Side-chain replacements in an antibody Fv against a LuxR C-terminal-related transcriptional regulator

The binder covered a short hydrophobic loop and the adjoining, largely polar helical surfaces of a LuxR C-terminal-related transcriptional regulator from Cytophagales, possibly one domain of the full protein. All structures and effects on binding described here are plausible estimates from computational prediction, and none was measured.

Target sequence: MRKIKEEVVLTSREKEVLGLILKEFTAREIADKLFIAQSTVETHRKNLIHKTGVRNTMGLVKYGVEHGF

Starting Fv: VH: EVQLQQPGPVLVKPGPSVKISCKASGFTFTEYVIHWVKQSHGKSLEWIGLVNLEDLETYYNQQFKGKATLTVDTSSSTAYMDLNSLTSEDSAVYYCTRTKSGEQYMDVWGTGTTVTVSS VL: QIVLTQSPALMAASPGEKVTITCSVSSSVSTEYFHWYQQKSETSPKPWIYGASNLASGVPVRFSGSGSGTSYSLTISSMEAEDAATYYCQQKRGHQLTFGGGTKLEIK

Computed backbone of the complex, before any changes:
């Protein structure tokens, strides 16, 4: 039996970054596109990993596809 | 309605500084990047720099480092540009303009502020 | 710093003529980061063509953009009096932006 999961609440920017990861943009390309530092992109990626409970960027891709991002 | 409001023309003496405001209305200020652009009389547009309100990072055209300082007041949705050590070379129209997150072009421009530095 | 060179600096065209304005970039840039702006006398610039080839909202379909790498163009298929303006190209690389010198287009 699967545990009942609480709904993940992603910020508007986290959703945008996840969408760009799904399009296979690198951290540098995401930073360029959004006019932010690469370290800011990495912070969003870490927050995405934490909030979704996945293990890495591959997990984020799987998560995004499964949830219609 | 989406607006970037700038003050009207200013006349200043050489030497001191001037601070130009850019008040945003009609959109969520912190979702955008604010750029500043100089247009000298009879000349092209020159990009001065930007501030991204998400991470508060600023980036400058190297030609304007030390000349321009970009700041923001998020509580009033206002961006500022401070021009120091004014000379006649600083006489121009100065625009603020925005880029939406994920878009790459300047979609809304301020009304422009004409700065005249006179001796 | 990347330099954009527009050609010609000044031109005139009769109603109905095809107009082509070019912009040469000193090193290759992505089309996503290449744009055109229109500026009429005593007004702020307006977005015109973004991502090299996409028309901004309200831009007539007689306008088109093309190019890649170091060579870009803006074309008006049939000149109209309202198209008289100055056109600027602009590029972005990283967090650095530059504009071309402008092309002033006049109606004959």
């Amino acid at each position: 039996m699967r545990k009942i999961k609480e709904e993940v609440v992603l910020t508007s920017r986290e959703k945008e970054v996840l969408g760009l990861i799904l399009k296979e943009f690198t951290a540098r390309e995401i930073a360029d596109k959004l006019f932010i530092a690469q370290s800011t992109v990495e912070t969003h990626r870490k927050n995405l990993i934490h909030k979704t409970g996945v293990r890495n960027t591959m997990g984020l891709v799987k998560y995004g596809v499964e949830h219609g991002f | 309605e989406v607006q970037l409001q700038q003050p009207g023309p200013v006349l200043v003496k050489p030497g001191p500084s001037v601070k130009i405001s850019c008040k945003a209305s009609g959109f969520t200020f912190t979702e955008y990047v604010i750029h500043w652009v100089k247009q000298s009389h009879g000349k092209s547009l020159e990009w001065i720099g930007l501030v991204n309100l998400e991470d508060l990072e600023t980036y400058y055209n190297q030609q304007f480092k030390g000349k321009a300082t970009l700041t923001v007041d998020t509580s009033s949705s206002t961006a500022y540009m401070d021009l120091n050590s004014l000379t006649s070379e600083d006489s121009a129209v100065y625009y603020c303009t925005r880029t939406k997150s994920g878009e790459q072009y300047m979609d809304v421009w301020g009304t422009g502020t004409t700065v005249t530095v006179s001796s | 710093q990347i330099v954009l060179t527009q050609s010609p600096a000044l031109m005139a065209a009769s109603p109905g003529e095809k107009v082509t304005i070019t912009c040469s970039v000193s090193s290759s840039v992505s089309t996503e980061y290449f744009h055109w702006y229109q500026q009429k006398s005593e007004t702020s610039p307006k977005p015109w063509i973004y991502g090299a080839s996409n028309l901004a909202s309200g831009v007539p379909v007689r306008f088109s953009g093309s190019g890649s790498g170091t060579s870009y163009s803006l074309t008006i298929s049939s000149m109209e009096a309202e198209d008289a303006a100055t056109y600027y190209c602009q590029q972005k690389r990283g967090h650095q932006l530059t504009f071309g010198g402008g092309t002033k287009l006049e109606i004959k």

Numbering is sequential along each chain. Binder residues carry the prefix VH or VL, and unprefixed residues belong to the target. The loop comprised F35, I36 and A37, with D32, K33 and L34 in the helix before it, T40 and H44 in the helix after it, and R13 on another helix nearby. Each variant was made from, and compared with, the working design, meaning the best one so far.

1. VL K92→V replaced a CDR-L3 lysine that hydrogen-bonded to the D32 backbone and packed against F35. Computed binding went down, and the variant was set aside. No reliable complex was obtained, but a short, nonpolar valine presumably could not supply the lysine's hydrogen bond.

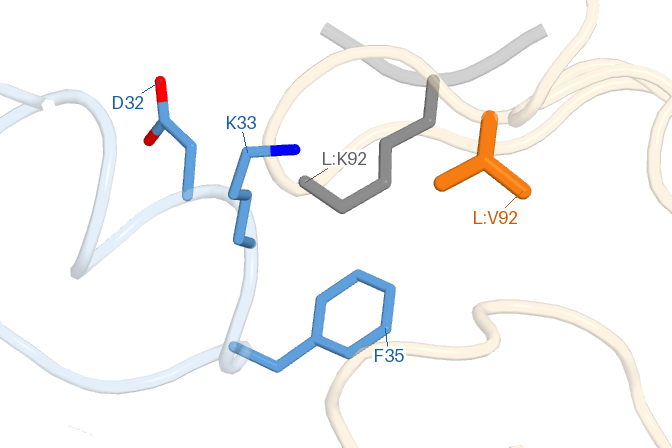
VL K92→V is shown near D32, K33 and F35, with the old side chain gray, the new one orange and target residues blue. Each close-up shows one of several predicted models, with close polar atoms joined by dashes; the text goes by what most predictions agree on, which may be fewer bonds.

2. VL H95→G removed a CDR-L3 ring that lay against F35 and hydrogen-bonded to the I36 backbone. Predicted affinity fell sharply. The variant could not be placed with confidence; glycine probably gave up both interactions and may also have loosened the CDR.

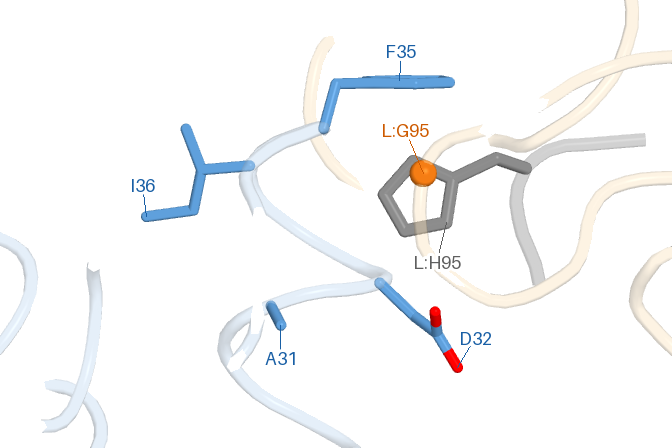
VL H95→G is shown with A31, D32, F35 and I36.

3. VH Y59→L/VL G94→P changed a CDR-H2 tyrosine that grazed F35, I36 and A37 and a CDR-L3 glycine that only brushed D32. The pair was predicted to impair binding severely and left no trustworthy model. Such light contacts hardly explained the loss. Proline may have distorted CDR-L3, although its effect could not be separated from the leucine's.

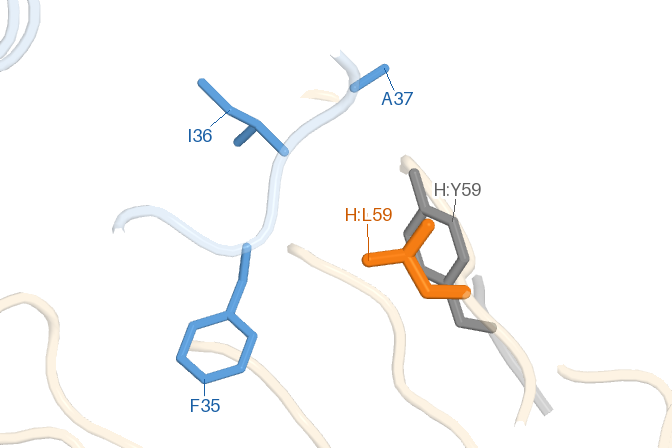
VH Y59→L is shown with F35, I36 and A37.

4. VH Y59→W enlarged the same lightly contacting tyrosine. It was predicted to be harmless but offered no gain, so tyrosine stayed. The tryptophan packed against A37, suggesting that this edge of the site had room for a larger aromatic ring.

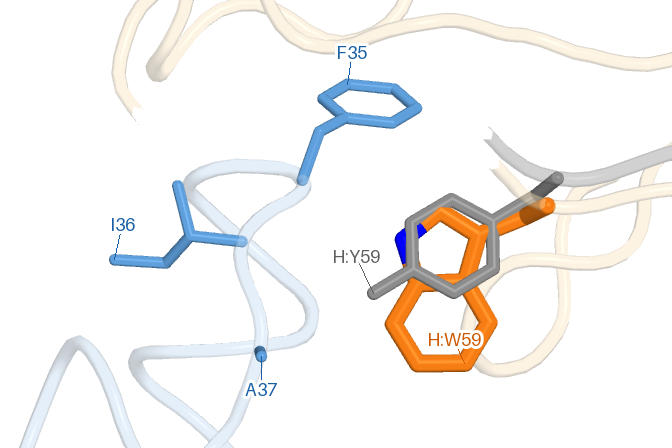
VH Y59→W is shown with F35, I36 and A37.

5. VH G102→D/VL G94→I added side chains to a CDR-H3 glycine in marginal contact with E16, K33 and L34 and to the glycine near D32. Predicted affinity fell, and the binding geometry became uncertain. Aspartate may have been repelled by E16, or either CDR may have needed glycine's small size and backbone freedom.

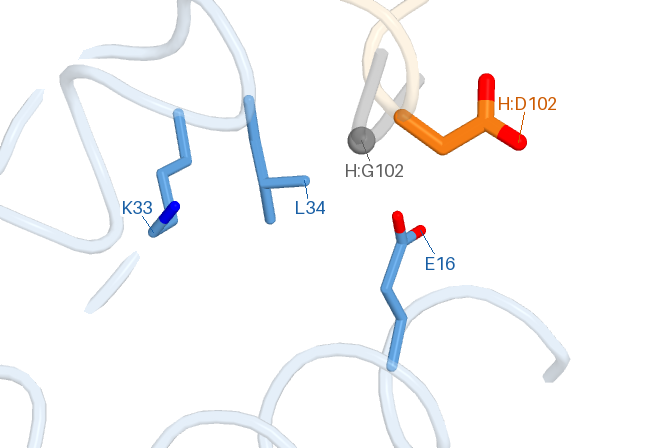
VH G102→D is shown with E16, K33 and L34.

6. VL K92→Y put an aromatic residue in place of the lysine that contacted the D32 backbone and F35. Computed binding was essentially unchanged, and lysine was retained. Tyrosine kept both interactions and also packed on D32, while VL G94 gained a hydrogen bond to D32 and VL H95 reached A31. These gains were perhaps offset in CDR-H2, which lost contacts with F35, I36 and H44. A positive charge seemed dispensable here.

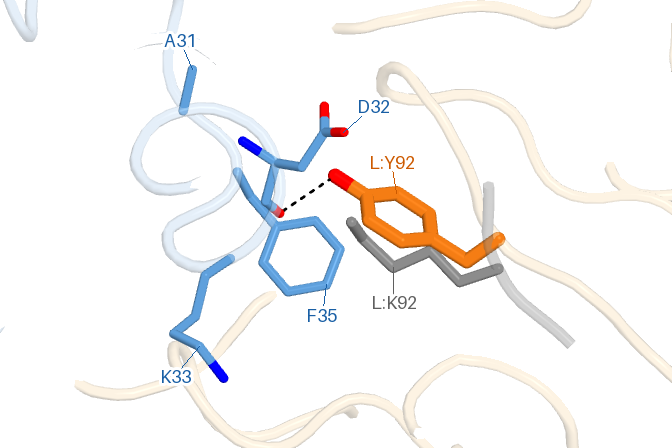
VL K92→Y is shown with A31, D32, K33 and F35.

7. VL K92→L exchanged that lysine, beside D32 and F35, for a medium-sized hydrophobic residue. The replacement was predicted to be harmful and gave no dependable structure. Together with valine and tyrosine, leucine suggested that the position needed a long side chain ending in a hydrogen-bond donor.

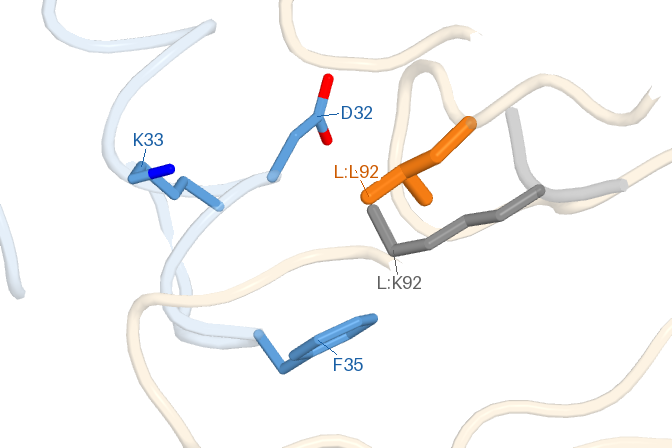
VL K92→L is shown with D32, K33 and F35.

8. VH L50→F/VH N52→R enlarged two CDR-H2 residues that packed on F35; the asparagine also hydrogen-bonded to the L34 and F35 backbone. Computed binding went down, with no convincing placement of the Fv. Either larger side chain could have crowded F35, and arginine was unlikely to reproduce asparagine's short-range hydrogen bonds.

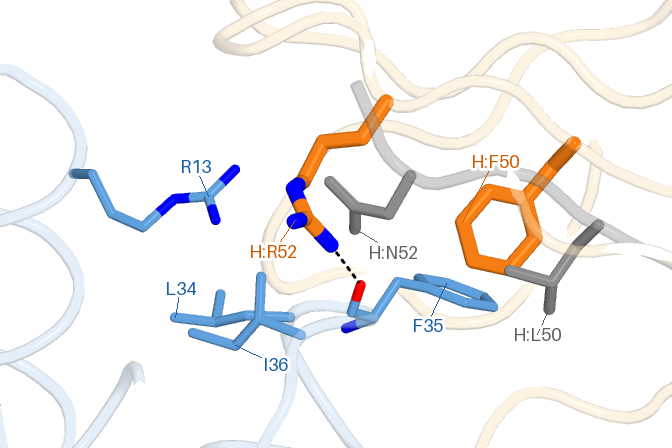
VH L50→F/VH N52→R is shown with R13, L34, F35 and I36.

9. VH D55→L/VH G102→Y altered a CDR-H2 aspartate that packed on I36 and T40 and hydrogen-bonded to T40 and the A37 backbone, along with the glycine near E16, K33 and L34. The combination was predicted to impair binding. Its contacts could not be assigned, but loss of the aspartate's hydrogen bonds and crowding by tyrosine were both plausible causes.

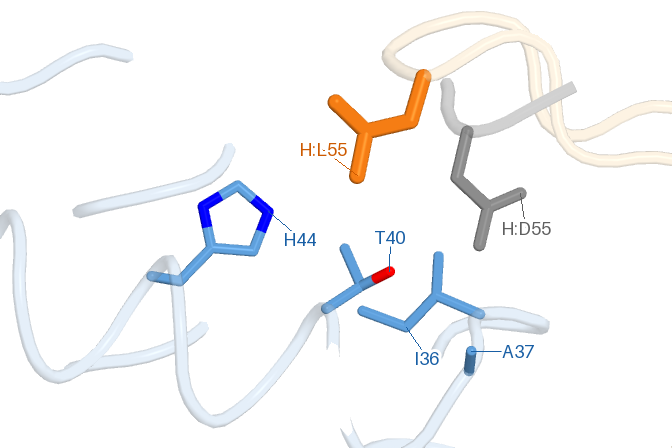
VH D55→L is shown with I36, A37, T40 and H44.

10. VH E57→R/VH S101→T changed a CDR-H2 glutamate that skimmed A37 and a CDR-H3 serine hydrogen-bonded to R13. Predicted affinity held about level, and neither replacement was kept. Arginine packed on A37, while threonine preserved the bond to R13 and added packing on L34. This may have been balanced by VH N52 losing its packing on F35 and VH D55 losing its contacts with I36 and A37.

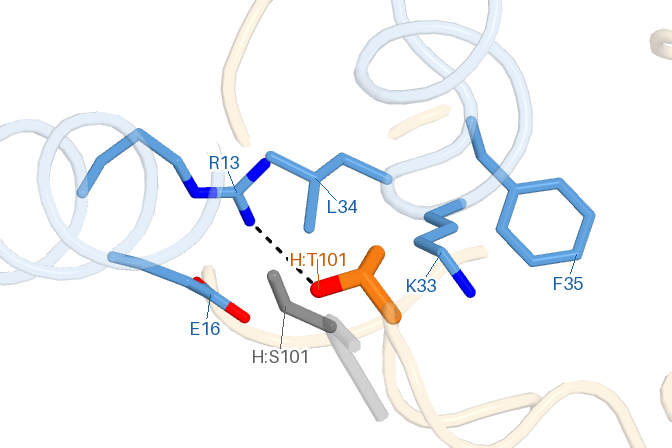
VH S101→T is shown with R13, E16, K33, L34 and F35.

11. VH L50→E/VH S101→A replaced the leucine against F35 and the serine bonded to R13. Computed binding went down steeply, and no credible complex emerged. A carboxylate would be costly to bury beside F35, and alanine lacked the serine hydroxyl, so either or both could have been responsible.

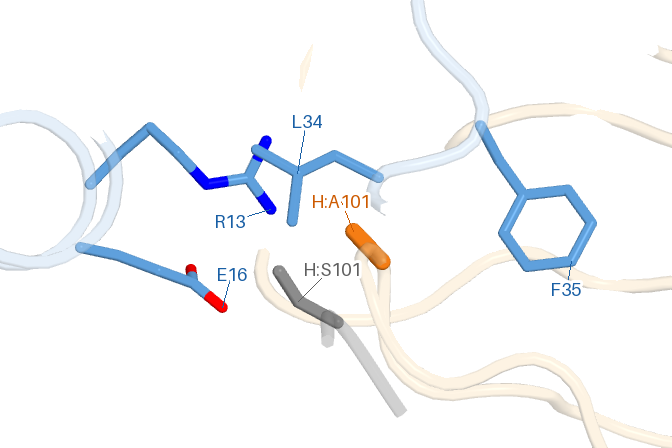
VH S101→A is shown with R13, E16, L34 and F35, with the variant overlaid on the working design's pose.

12. VH D55→R/VH S101→F introduced bulky residues at the aspartate contacting I36, A37 and T40 and the serine contacting R13. Predicted affinity fell. Without a reliable structure the cause remained open: arginine reversed the charge in the neighborhood of R13, while phenylalanine replaced a small hydrogen-bonding group with a large nonpolar one.

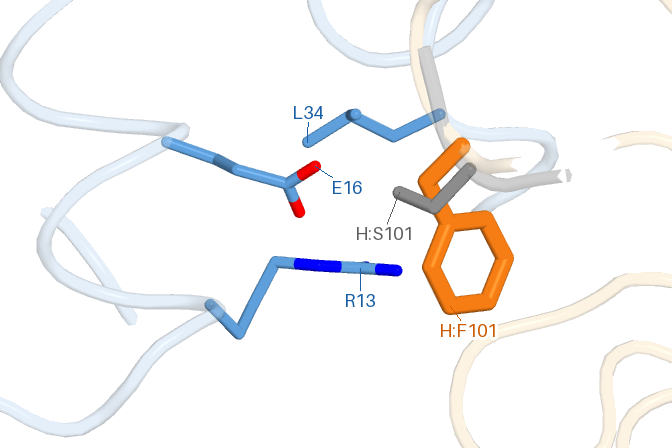
VH S101→F is shown with R13, E16 and L34.

13. VH S101→G/VL L97→V trimmed the serine bonded to R13 and a CDR-L3 leucine at the fringe of F35. This was predicted to be harmful, and the pose was unresolved. Every variant lacking a hydroxyl at VH 101 had lower computed binding, unlike the threonine variant. That pattern suggested a role for the hydroxyl, although each variant carried a second replacement.

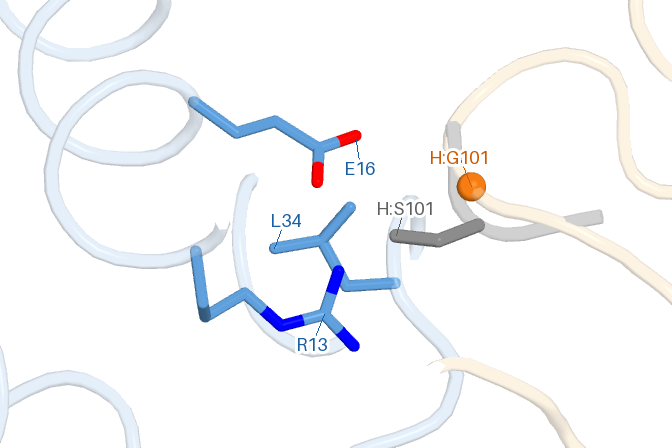
VH S101→G is shown with R13, E16 and L34.

14. VH E54→R reversed the charge of a CDR-H2 glutamate that packed on R13, formed a salt bridge with it and hydrogen-bonded to H44. Predicted affinity rose, and the variant became the working design. Arginine still packed on R13, despite their like charges, and reached further to hydrogen-bond with S12 and form a salt bridge with E16. VH D55 took over the bonds to R13 and H44, giving up its hydrogen bonds to A37 and T40. VH E57 gained packing on I36, and VH N52 lost its packing on F35. The benefit probably came from engaging more of the R13 helix while a neighboring acid assumed the glutamate's role.

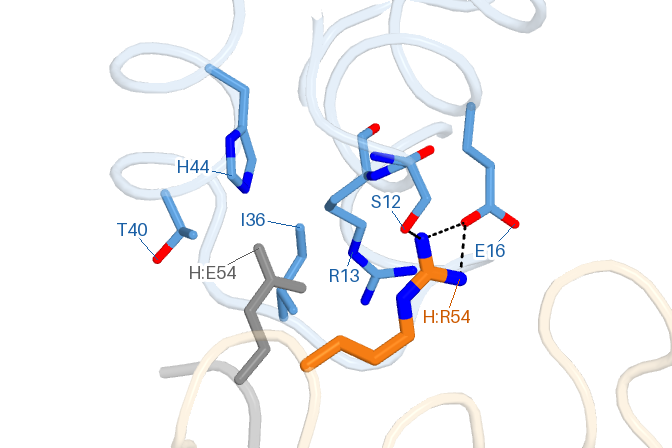
VH E54→R is shown with S12, R13, E16, I36, T40 and H44.

15. VH T99→I substituted a larger, nonpolar residue for a CDR-H3 threonine packed against F35. Computed binding went down sharply, so threonine remained. No firm model was available, but the space around F35 may have been too tight for isoleucine, or the hydroxyl may have supported the shape of CDR-H3.

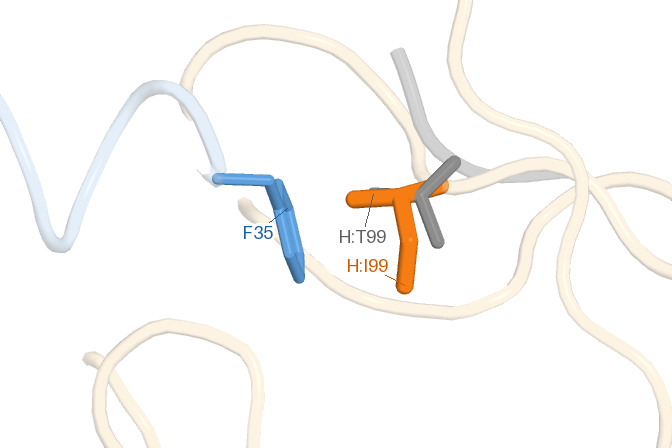
VH T99→I is shown with F35, with the variant overlaid on the working design's pose.

16. VL H95→G was tried in the updated working design, where the histidine packed on both F35 and I36 and hydrogen-bonded to the I36 backbone. It was again predicted to impair binding severely, with no reliable pose. The rearranged CDR-H2 contacts apparently could not compensate for losing this ring.

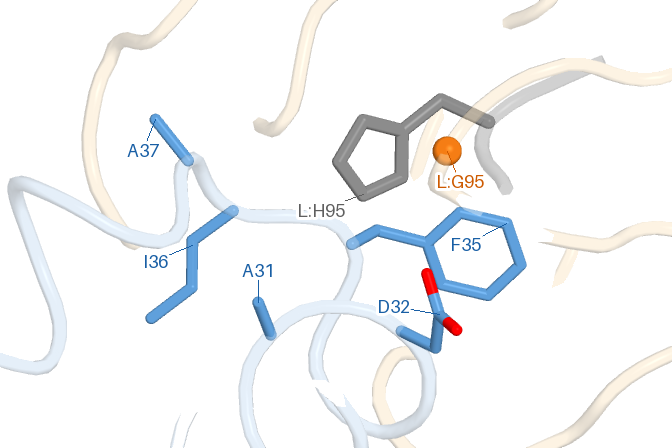
VL H95→G is shown with A31, D32, F35, I36 and A37.

17. VH D55→E/VL K92→R lengthened two side chains without changing their charges. The aspartate had packed on R13, I36 and T40, with a salt bridge to R13 and a hydrogen bond to H44; the lysine had contacted the D32 backbone and F35. The pair was predicted to improve binding and was carried forward. Both new residues kept these contacts, except for the packing on T40. The K33 backbone now bonded to the VH G102 backbone instead of VH Q104, while VH R54 lost its salt bridge to E16 and VH N52 its bond to the F35 backbone. These contacts did not clearly explain the gain, though glutamate's extra reach may have suited R13 and H44.

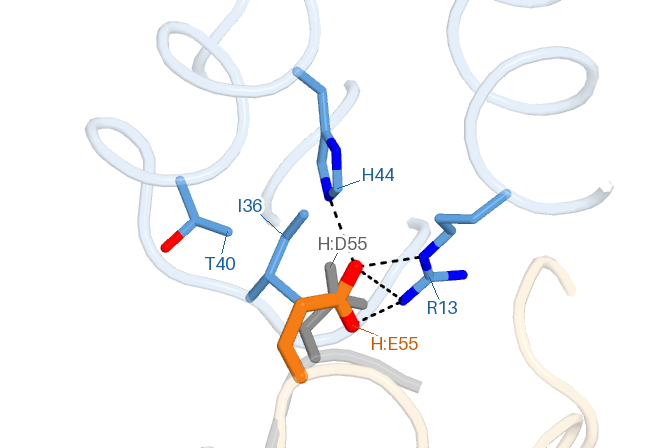
VH D55→E is shown with R13, I36, T40 and H44.

18. VH R54→F/VL R92→K replaced the arginine that hydrogen-bonded to S12 and packed on R13, and restored lysine in place of the arginine contacting D32 and F35. Computed binding went up, and both replacements were adopted. Phenylalanine packed on R13 without the bond to S12, and lysine kept the D32 and F35 contacts. VH S101 gained a hydrogen bond to E16, and the K33 backbone bond returned from VH G102 to VH Q104. An aromatic ring may have suited R13 by allowing a cation–π interaction without like-charge repulsion, although its contribution was not isolated.

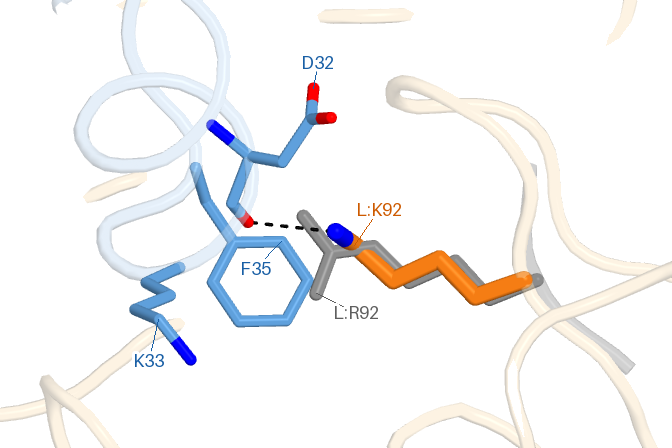
VL R92→K is shown with D32, K33 and F35.

Variant 18 was the best design overall. It differed from the start only by VH E54→F/VH D55→E, and its predicted affinity was far higher, with moderate confidence in the modelled interface.

Final Fv: VH: EVQLQQPGPVLVKPGPSVKISCKASGFTFTEYVIHWVKQSHGKSLEWIGLVNLFELETYYNQQFKGKATLTVDTSSSTAYMDLNSLTSEDSAVYYCTRTKSGEQYMDVWGTGTTVTVSS VL: QIVLTQSPALMAASPGEKVTITCSVSSSVSTEYFHWYQQKSETSPKPWIYGASNLASGVPVRFSGSGSGTSYSLTISSMEAEDAATYYCQQKRGHQLTFGGGTKLEIK

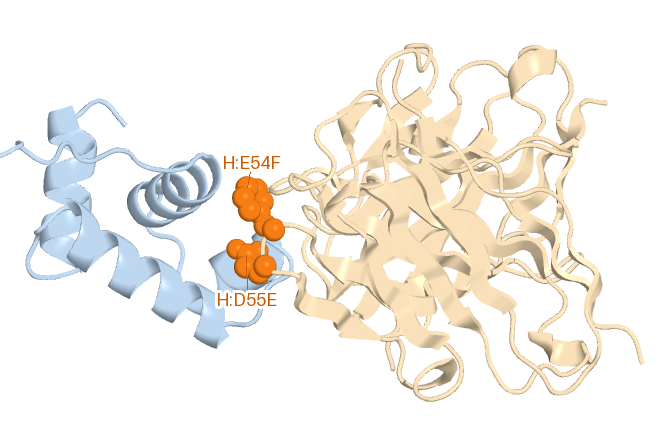
The whole final complex is shown with the target pale blue, the binder pale orange and the side chains that differ from the start as orange spheres.

Overall, the predictions favored a close-fitting enclosure for F35, formed by VH V33, VH H35, VH L50, VH T99, VL K92 and VL H95. They also favored hydrogen bonds to the target backbone in and beside its loop: from a long donor side chain at VL 92 to D32, from VH Q104 to K33, from VH N52 to L34 and from VL H95 to I36. In the final model, VL E32 formed a salt bridge with K33, while VH E57 and VH Y59 covered I36 and bonded to the A37 backbone.

On the helical side, the preferred arrangement was an aromatic ring at VH 54 against R13, an acid at VH 55 spanning R13 and H44, and a small hydroxyl-bearing residue at VH 101 near R13 and E16. The clearest things to avoid were removal of the VL H95 ring, isoleucine at VH 99 and branched aliphatic residues at VL 92. With less certainty, because these were only tested in pairs, the predictions also disfavored bulk or charge at VH 50 and VH 52, loss of the VH 55 acid or VH 101 hydroxyl, and replacement of the glycines at VH 102 and VL 94.